# Design review of a nanobody against a DUF424 protein

The target is a DUF424 domain-containing protein from Sulfolobaceae, possibly a single domain of it. The site consists mostly of β-strands, with exposed aromatic and aliphatic side chains and a stretch of backbone open to hydrogen bonding.

Target sequence: MDVIVKVLHKEDNVFVNVCETELLGKKFRENGLLLDVNLEFYEGDPMELDAALSMVNQATVMSLVGNRLVDEAIKRGIVHKNSTLKVAGVAFAQVYNL

Starting nanobody (VHH): EVQLLESGGGLVQPGGSLRLSCAASGFTLSDNDMSWVRQAPGKGPEWVSGIDSKLGITYYAASVKGRFTISRDNSKNTLYLQMNSLRAEDTAVYYCARSINPFGGVFIEPRGQGTLVTVSS

Predicted starting complex, target first:
């Protein structure tokens, strides 16, 4: 499976956290930024990348960690390239469906 | 220029309480997801708590849930962390940060100097 998907429900909000499988549990630091793919919020179910991105319609907030994942999200128009962030070469993006 | 100034740390006995403050300047605190992160001696940074700017929802690491409360006062552009029932393992330097993800994960420079919390009997 390409990615790991964690779904969290908090009040009336649905948070869908997606990371590329190999990034789970890792920390990346660069220039005072820390990207922490911690297990509490990212450990979930294995999923194919295409299926995970299709969950955007279910999510109040979707977070994405990984270069392939974020590039595909940009391609699909889910995330604008100017709203992404890289830490030590690893891309992060977040989408709000409010 | 973006600045974050942490304060309110100190020496406290186990079971005690402290309230940390983070005064923000150069940006509107309520427009940003914010987090508290701590770093104990000899360990890496650990996300503690976050607040979502758009939803106002608060989040806590399992190790502090039920004991710590994050809040903000937008009129003072200040973030708070109320820490109750403190334990020795809460000893750390505490930092506030702008973050991209209120569950932990990503926070953005600048990070302040931090404020030291020491819990010892």
């Amino acid at each position: 499976m390409d990615v790991i998907v964690k779904v969290l429900h908090k009040e009336d909000n649905v948070f869908v956290n997606v990371c590329e499988t190999e990034l789970l549990g890792k920390k990346f630091r660069e220039n005072g930024l820390l990207l922490d793919v911690n297990l509490e919020f990212y450990e979930g179910d294995p999923m194919e990348l295409d299926a995970a991105l299709s969950m955007v319609n279910q999510a109040t907030v979707m977070s994405l960690v990984g270069n392939r994942l974020v590039d595909e999200a940009i391609k699909r128009g889910i995330v604008h390239k100017n709203s992404t962030l890289k830490v030590a070469g690893v891309a992060f993006a977040q989408v709000y469906n409010l | 220029e973006v600045q974050l100034l942490e304060s309110g740390g100190g020496l406290v006995q186990p079971g005690g309480s402290l309230r940390l403050s983070c005064a923000a300047s150069g940006f509107t605190l309520s427009d940003n997801d914010m987090s508290w992160v701590r770093q104990a001696p000899g360990k890496g940074p650990e996300w503690v708590s976050g607040i979502d700017s758009k939803l106002g929802i608060t989040y806590y690491a399992a190790s502090v849930k039920g004991r710590f409360t994050i809040s903000r006062d937008n009129s003072k552009n200040t973030l708070y962390l109320q820490m109750n029932s403190l334990r020795a393992e809460d000893t750390a330097v505490y930092y506030c940060a702008r973050s991209i993800n209120p569950f932990g994960g990503v926070f953005i420079e600048p990070r302040g100097q931090g404020t030291l919390v020491t819990v010892s009997s």

Numbering is sequential along each chain and follows no antibody scheme. At the start, the binder's CDR1 and CDR2 meet target Y96, and CDR2 extends across target L98, F15 and K10. CDR3 pairs with the backbone of target L34 and D36 and reaches target F41, Y42, L85 and F92. The structures and binding effects described here, however plausible, are computed predictions and have not been measured.

## The surface around target F15, Y96 and F92

The first candidate carries L55H and I57L, both in CDR2, and its predicted recognition of the target is poorer than the starting design's. Binder L55 originally rests on target F15 and L98, and I57 on target K10 and N13. The variant has no reliable pose. A polar histidine may suit that hydrophobic patch badly, but the substitutions cannot be judged separately, and both are dropped.

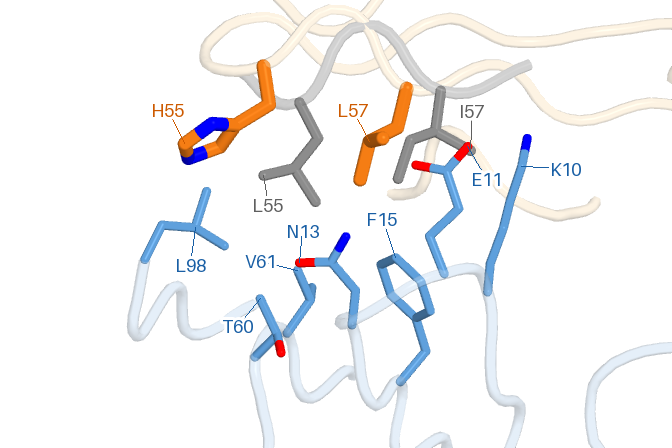
Binder L55H and I57L near target K10, N13, F15 and L98, with old side chains gray, new ones orange and target residues blue. These views use one predicted model apiece and draw its polar contacts as dashes; a bond that most other predictions lack is treated as absent in the text.

D52R in the binder's CDR2 is expected to lower affinity for the target. The aspartate hydrogen-bonds to target Y96, whereas the arginine variant cannot be placed with confidence. Arginine is longer, oppositely charged and unable to accept that bond, any of which could matter. D52 stays.

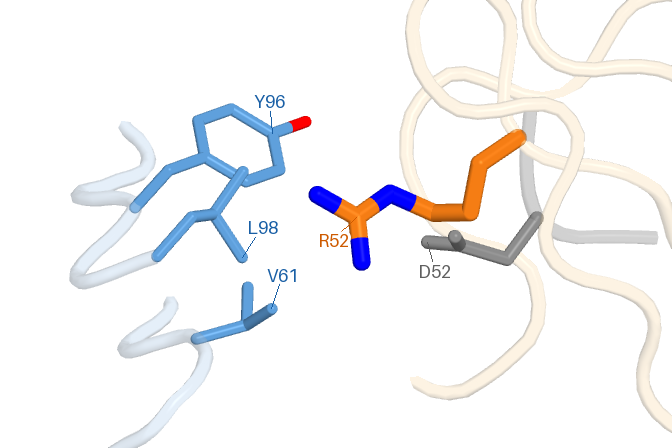
Binder D52R beside target V61, Y96 and L98.

The variant with I57V in CDR2 and N101T and G105S in CDR3 is predicted to engage the target about as strongly as the running best does. The shorter V57 loses steady contact with the target. T101 still touches target F92 but gives up the hydrogen bond to target Y42, which S105 now makes. Bonds from binder D33 to target Y96 and from binder I100 to target Q94 also disappear. Gains and losses may cancel, and the starting design remains the running best.

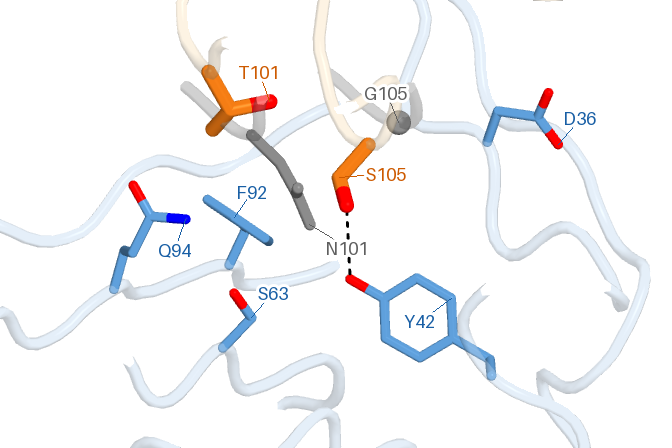
Binder G105S and N101T among target D36, Y42, F92 and Q94.

With D33G introduced in CDR1, the binder's predicted affinity holds steady. Glycine removes the side chain that hydrogen-bonds to target Y96, which suggests that this bond is dispensable, although the variant's pose is too uncertain to show what compensates. The substitution is not kept.

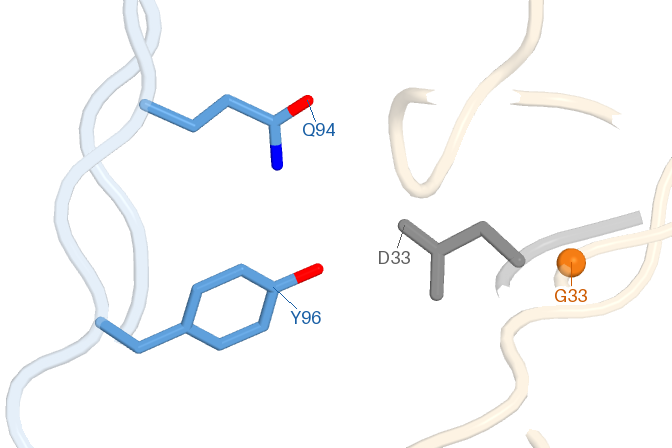
Binder D33G near target Q94 and Y96.

## CDR3 along the target strand from L33 to D36

In the variant with G105S alone, predicted recognition of the target is better. Serine keeps the backbone pairing with target D36 and adds both packing and a hydrogen bond at target Y42. Elsewhere, binder E109 gains a salt bridge with target R29, while N101 loses its bond to target Y42 and I100 its bond to target Q94. A small hydroxyl side chain seems to use space that glycine leaves empty. This candidate becomes the running best.

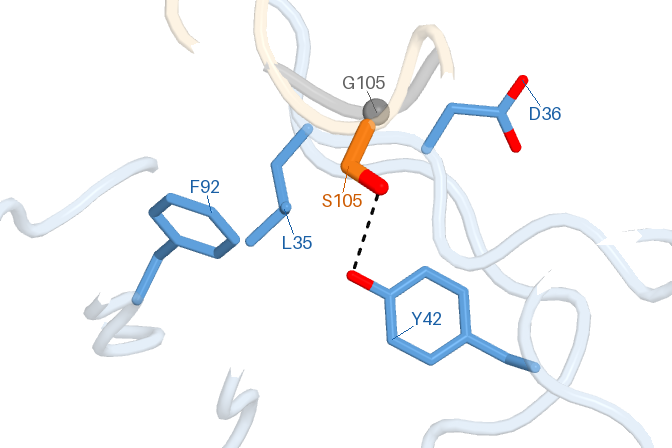
Binder G105S with target L35, D36, Y42 and F92.

Combining S105G, V106L and I108T in CDR3 is expected to lower affinity. In the running best, binder S105 engages target Y42, V106 lies against target L35 and F92, and I108 only grazes target G32 and L33. No dependable pose emerges for the variant. Undoing the favorable serine is a plausible cause, though the other substitutions may contribute. None is kept.

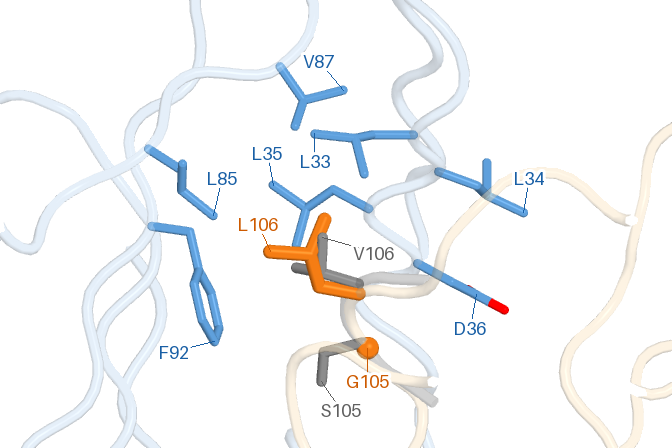
Binder V106L and S105G near target L35, D36, L85 and F92.

The S105G and F107Y variant is modelled to engage the target less strongly than the running best does. Binder F107 normally lies against target L34 and pairs with its backbone, but the new contacts cannot be established with confidence. Glycine again removes the side chain that meets target Y42, a possible reason for the decline. The running best is unchanged.

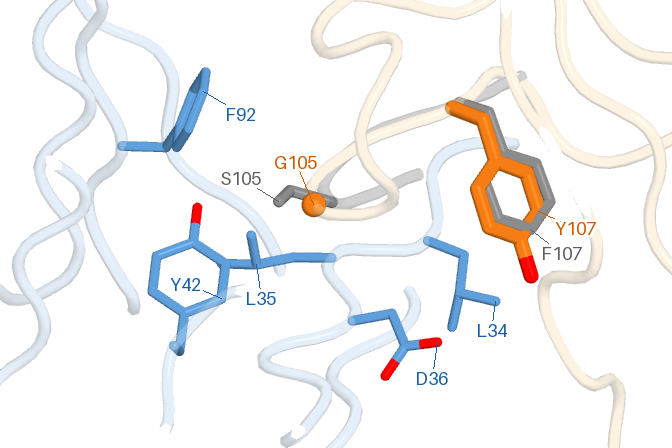
Binder S105G and F107Y alongside target L34, D36 and Y42.

With only F107Y introduced, computed affinity holds steady. Tyrosine preserves the packing and backbone bond at target L34, and its hydroxyl finds no new partner. This points to S105G as the liability in the preceding candidate. F107Y is not adopted here.

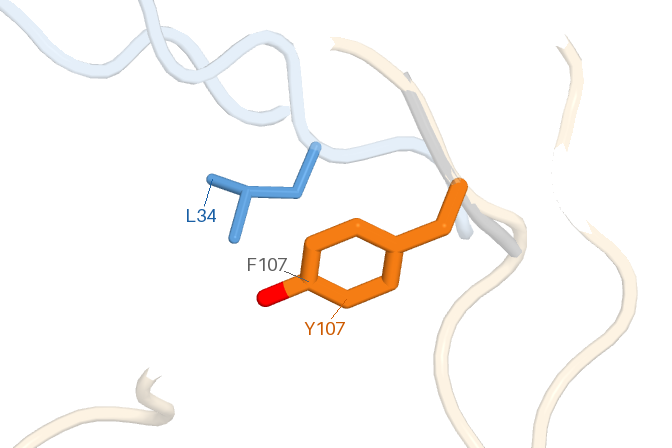
Binder F107Y against target L34.

In the variant with Y59F in CDR2 and V106L in CDR3, predicted recognition is better. Both positions keep their partners: target F15 and F41 for F59, and target L35 and F92 for L106. Binder D52 also gains packing against target Y96. Losing a hydroxyl may suit the aromatic patch, and a longer aliphatic side chain may fill its site more fully, but neither substitution is tested alone. Both are carried forward.

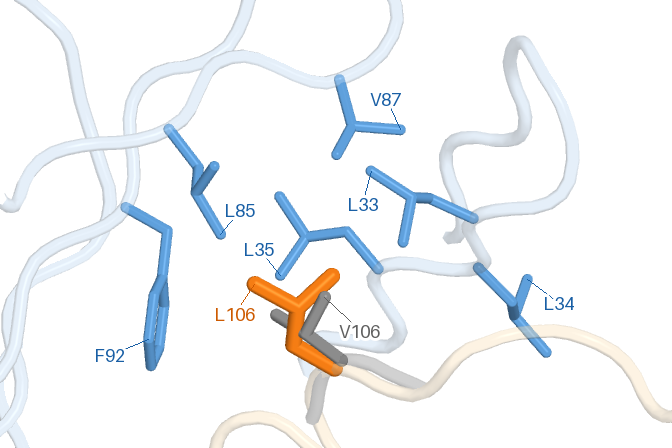
Binder V106L among target L33, L35, L85, V87 and F92.

I108S in CDR3 is expected to leave affinity intact. Like isoleucine, serine only brushes target G32 and L33, so hydrophobic bulk appears to contribute little here. The running best keeps I108.

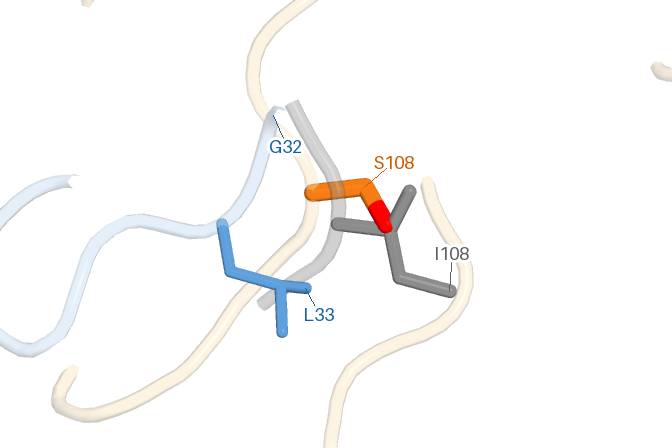
Binder I108S next to target G32 and L33.

## The sheet around target N17, L85 and Q94

The variant with I57T in CDR2 and F103Y and S105G in CDR3 is predicted to engage the target less strongly than the running best does. T57 retains target K10 and F15 but loses E11 and N13. Y103 adds contact with target V61 and a hydrogen bond to Q94, while losing a backbone bond to target N38. G105 gives up target Y42, and packing between binder L55 and target L98, and between binder E109 and target R29, also goes. The losses seem to outweigh the additions, and the whole set is dropped.

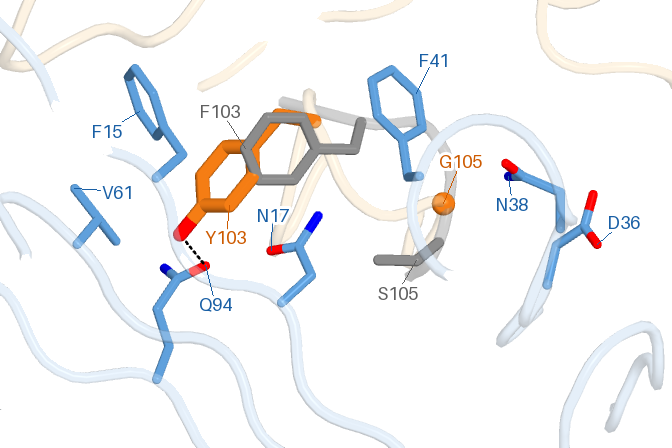
Binder F103Y and S105G near target F15, N17, D36, N38, V61 and Q94.

With I100Y introduced in CDR3, predicted affinity rises sharply. Isoleucine contacts target L85 and F92, whereas tyrosine spans target L33 and L85 and restores the backbone hydrogen bond to target Q94. Binder F59, F103 and L106 also pick up target K10, L8 and L85, respectively, although E109 loses its packing on target R29. The larger ring may bridge the leucines and seat the whole loop better. Y100 joins the running best.

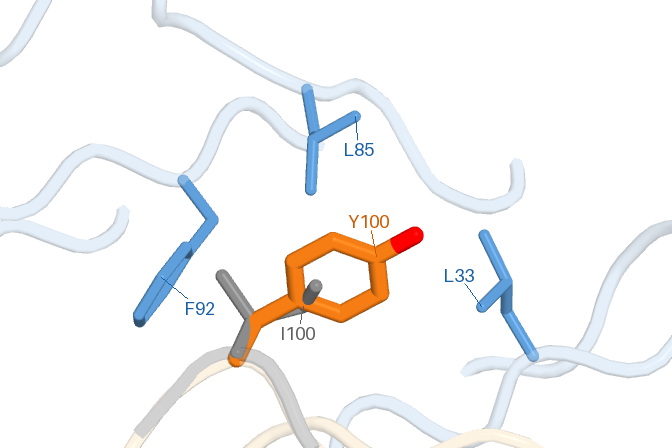
Binder I100Y with target L33, L85 and F92.

In the N101S variant, one position along CDR3, modelled recognition is better. Asparagine rests against target F92, while serine makes only glancing contact with target F92 and Q94, and binder Y100 loses its backbone bond to Q94. These contacts do not explain the gain, though a smaller residue might ease crowding in the loop. S101 is carried forward.

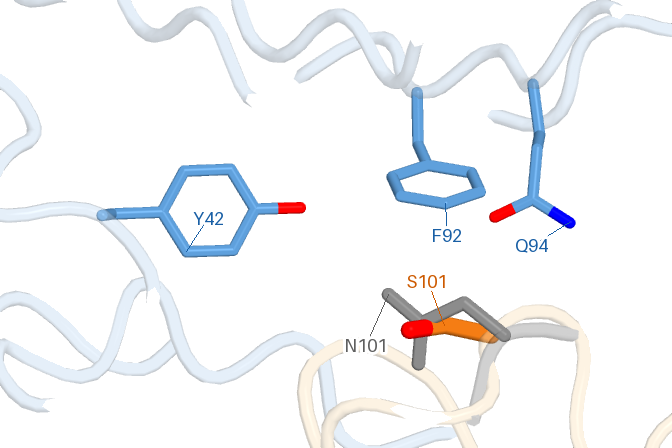
Binder N101S near target Y42, F92 and Q94.

## Around the rings of target Y96, F41 and Y42

K54I in CDR2 is expected to leave affinity intact. Lysine and isoleucine both lean on target Y96, which suggests that the contact relies on aliphatic carbons and has little need of the charge. The running best is unchanged.

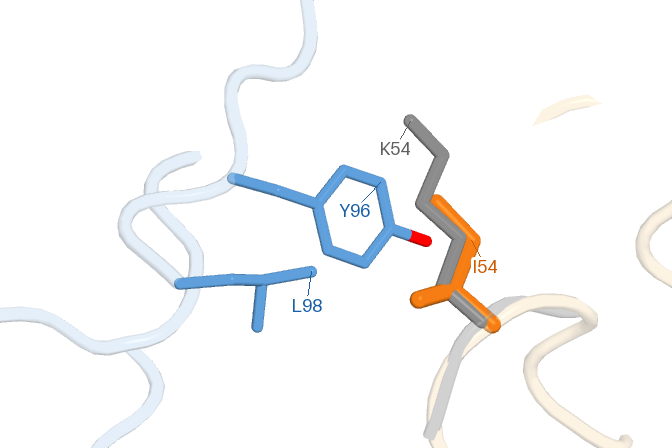
Binder K54I beside target Y96 and L98.

The variant combining K54I with F103Q and F107Y in CDR3 is predicted to engage the target more strongly than the running best does. I54 and Y107 keep the contacts of the residues they replace. Q103 gives up packing on target L8 and F15, retains target F41 and the backbone bond to N38, and hydrogen-bonds to target N17, which phenylalanine merely touched. Binder L55 loses target F15, F59 loses target K10, and S105 loses its hydrogen bond to target Y42.

Giving target N17 a polar partner is an attractive explanation, since K54I and F107Y each look neutral alone. However, F103Q is never isolated, and F107Y was tried on an earlier design, so the gain belongs to the combination. All three are kept.

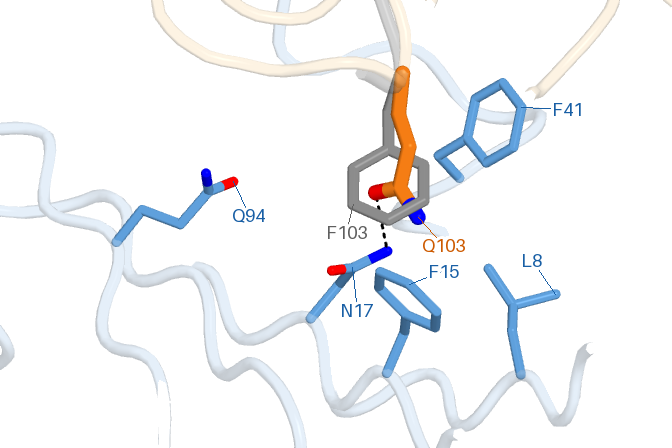
Binder F103Q among target L8, F15, N17, F41 and Q94.

With S105F introduced in CDR3, computed affinity falls. Phenylalanine keeps the backbone bond to target D36 and the contact with Y42, and also reaches target N17, N38, F41, S63 and F92. Binder F59 and E109 gain packing on target K10 and G32, respectively, but Y100 loses target L33. Despite its wider reach, the ring may crowd a partly polar site and shift the loop. S105 stays.

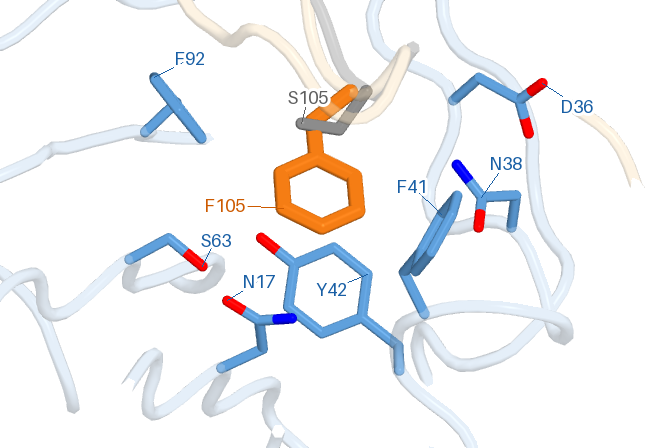
Binder S105F surrounded by target N17, D36, N38, F41, Y42, S63 and F92.

## The interface as a whole

The best design overall carries K54I, Y59F, I100Y, N101S, F103Q, G105S, V106L and F107Y. Its interface is modelled with confidence, and it is predicted to bind far better than the starting nanobody.

Final sequence: EVQLLESGGGLVQPGGSLRLSCAASGFTLSDNDMSWVRQAPGKGPEWVSGIDSILGITFYAASVKGRFTISRDNSKNTLYLQMNSLRAEDTAVYYCARSYSPQGSLYIEPRGQGTLVTVSS

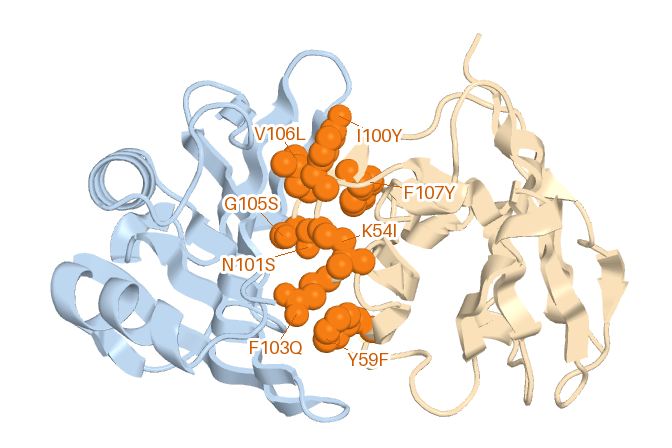
The final complex, with the target pale blue, the binder pale orange and side chains that differ from the start as orange spheres.

The predictions favor a CDR3 whose backbone pairs with target D36, L34 and G32 through binder positions 105, 107 and 109, with E109 also forming a salt bridge to target R29. The clearest side-chain preferences are tyrosine at 100, across target L33 and L85, and serine at 101 and 105. At 105, modest size may matter more than the hydrogen bond to target Y42, which the final design lacks. Leucine at 106, against target L35, L85 and F92, and glutamine at 103, facing target N17, are favored as parts of combinations.

Outside CDR3, the favored design covers target F15 and F41 with hydrophobic binder residues W47, I57 and F59, and keeps D52 bonded to target Y96. Binder positions 54, 107 and 108 tolerate the single substitutions tried, as does 33, with less structural certainty. The predictions argue against arginine at 52, the pairing of L55H with I57L, and either glycine or phenylalanine at 105, where a small side chain fares better than none or a bulky ring.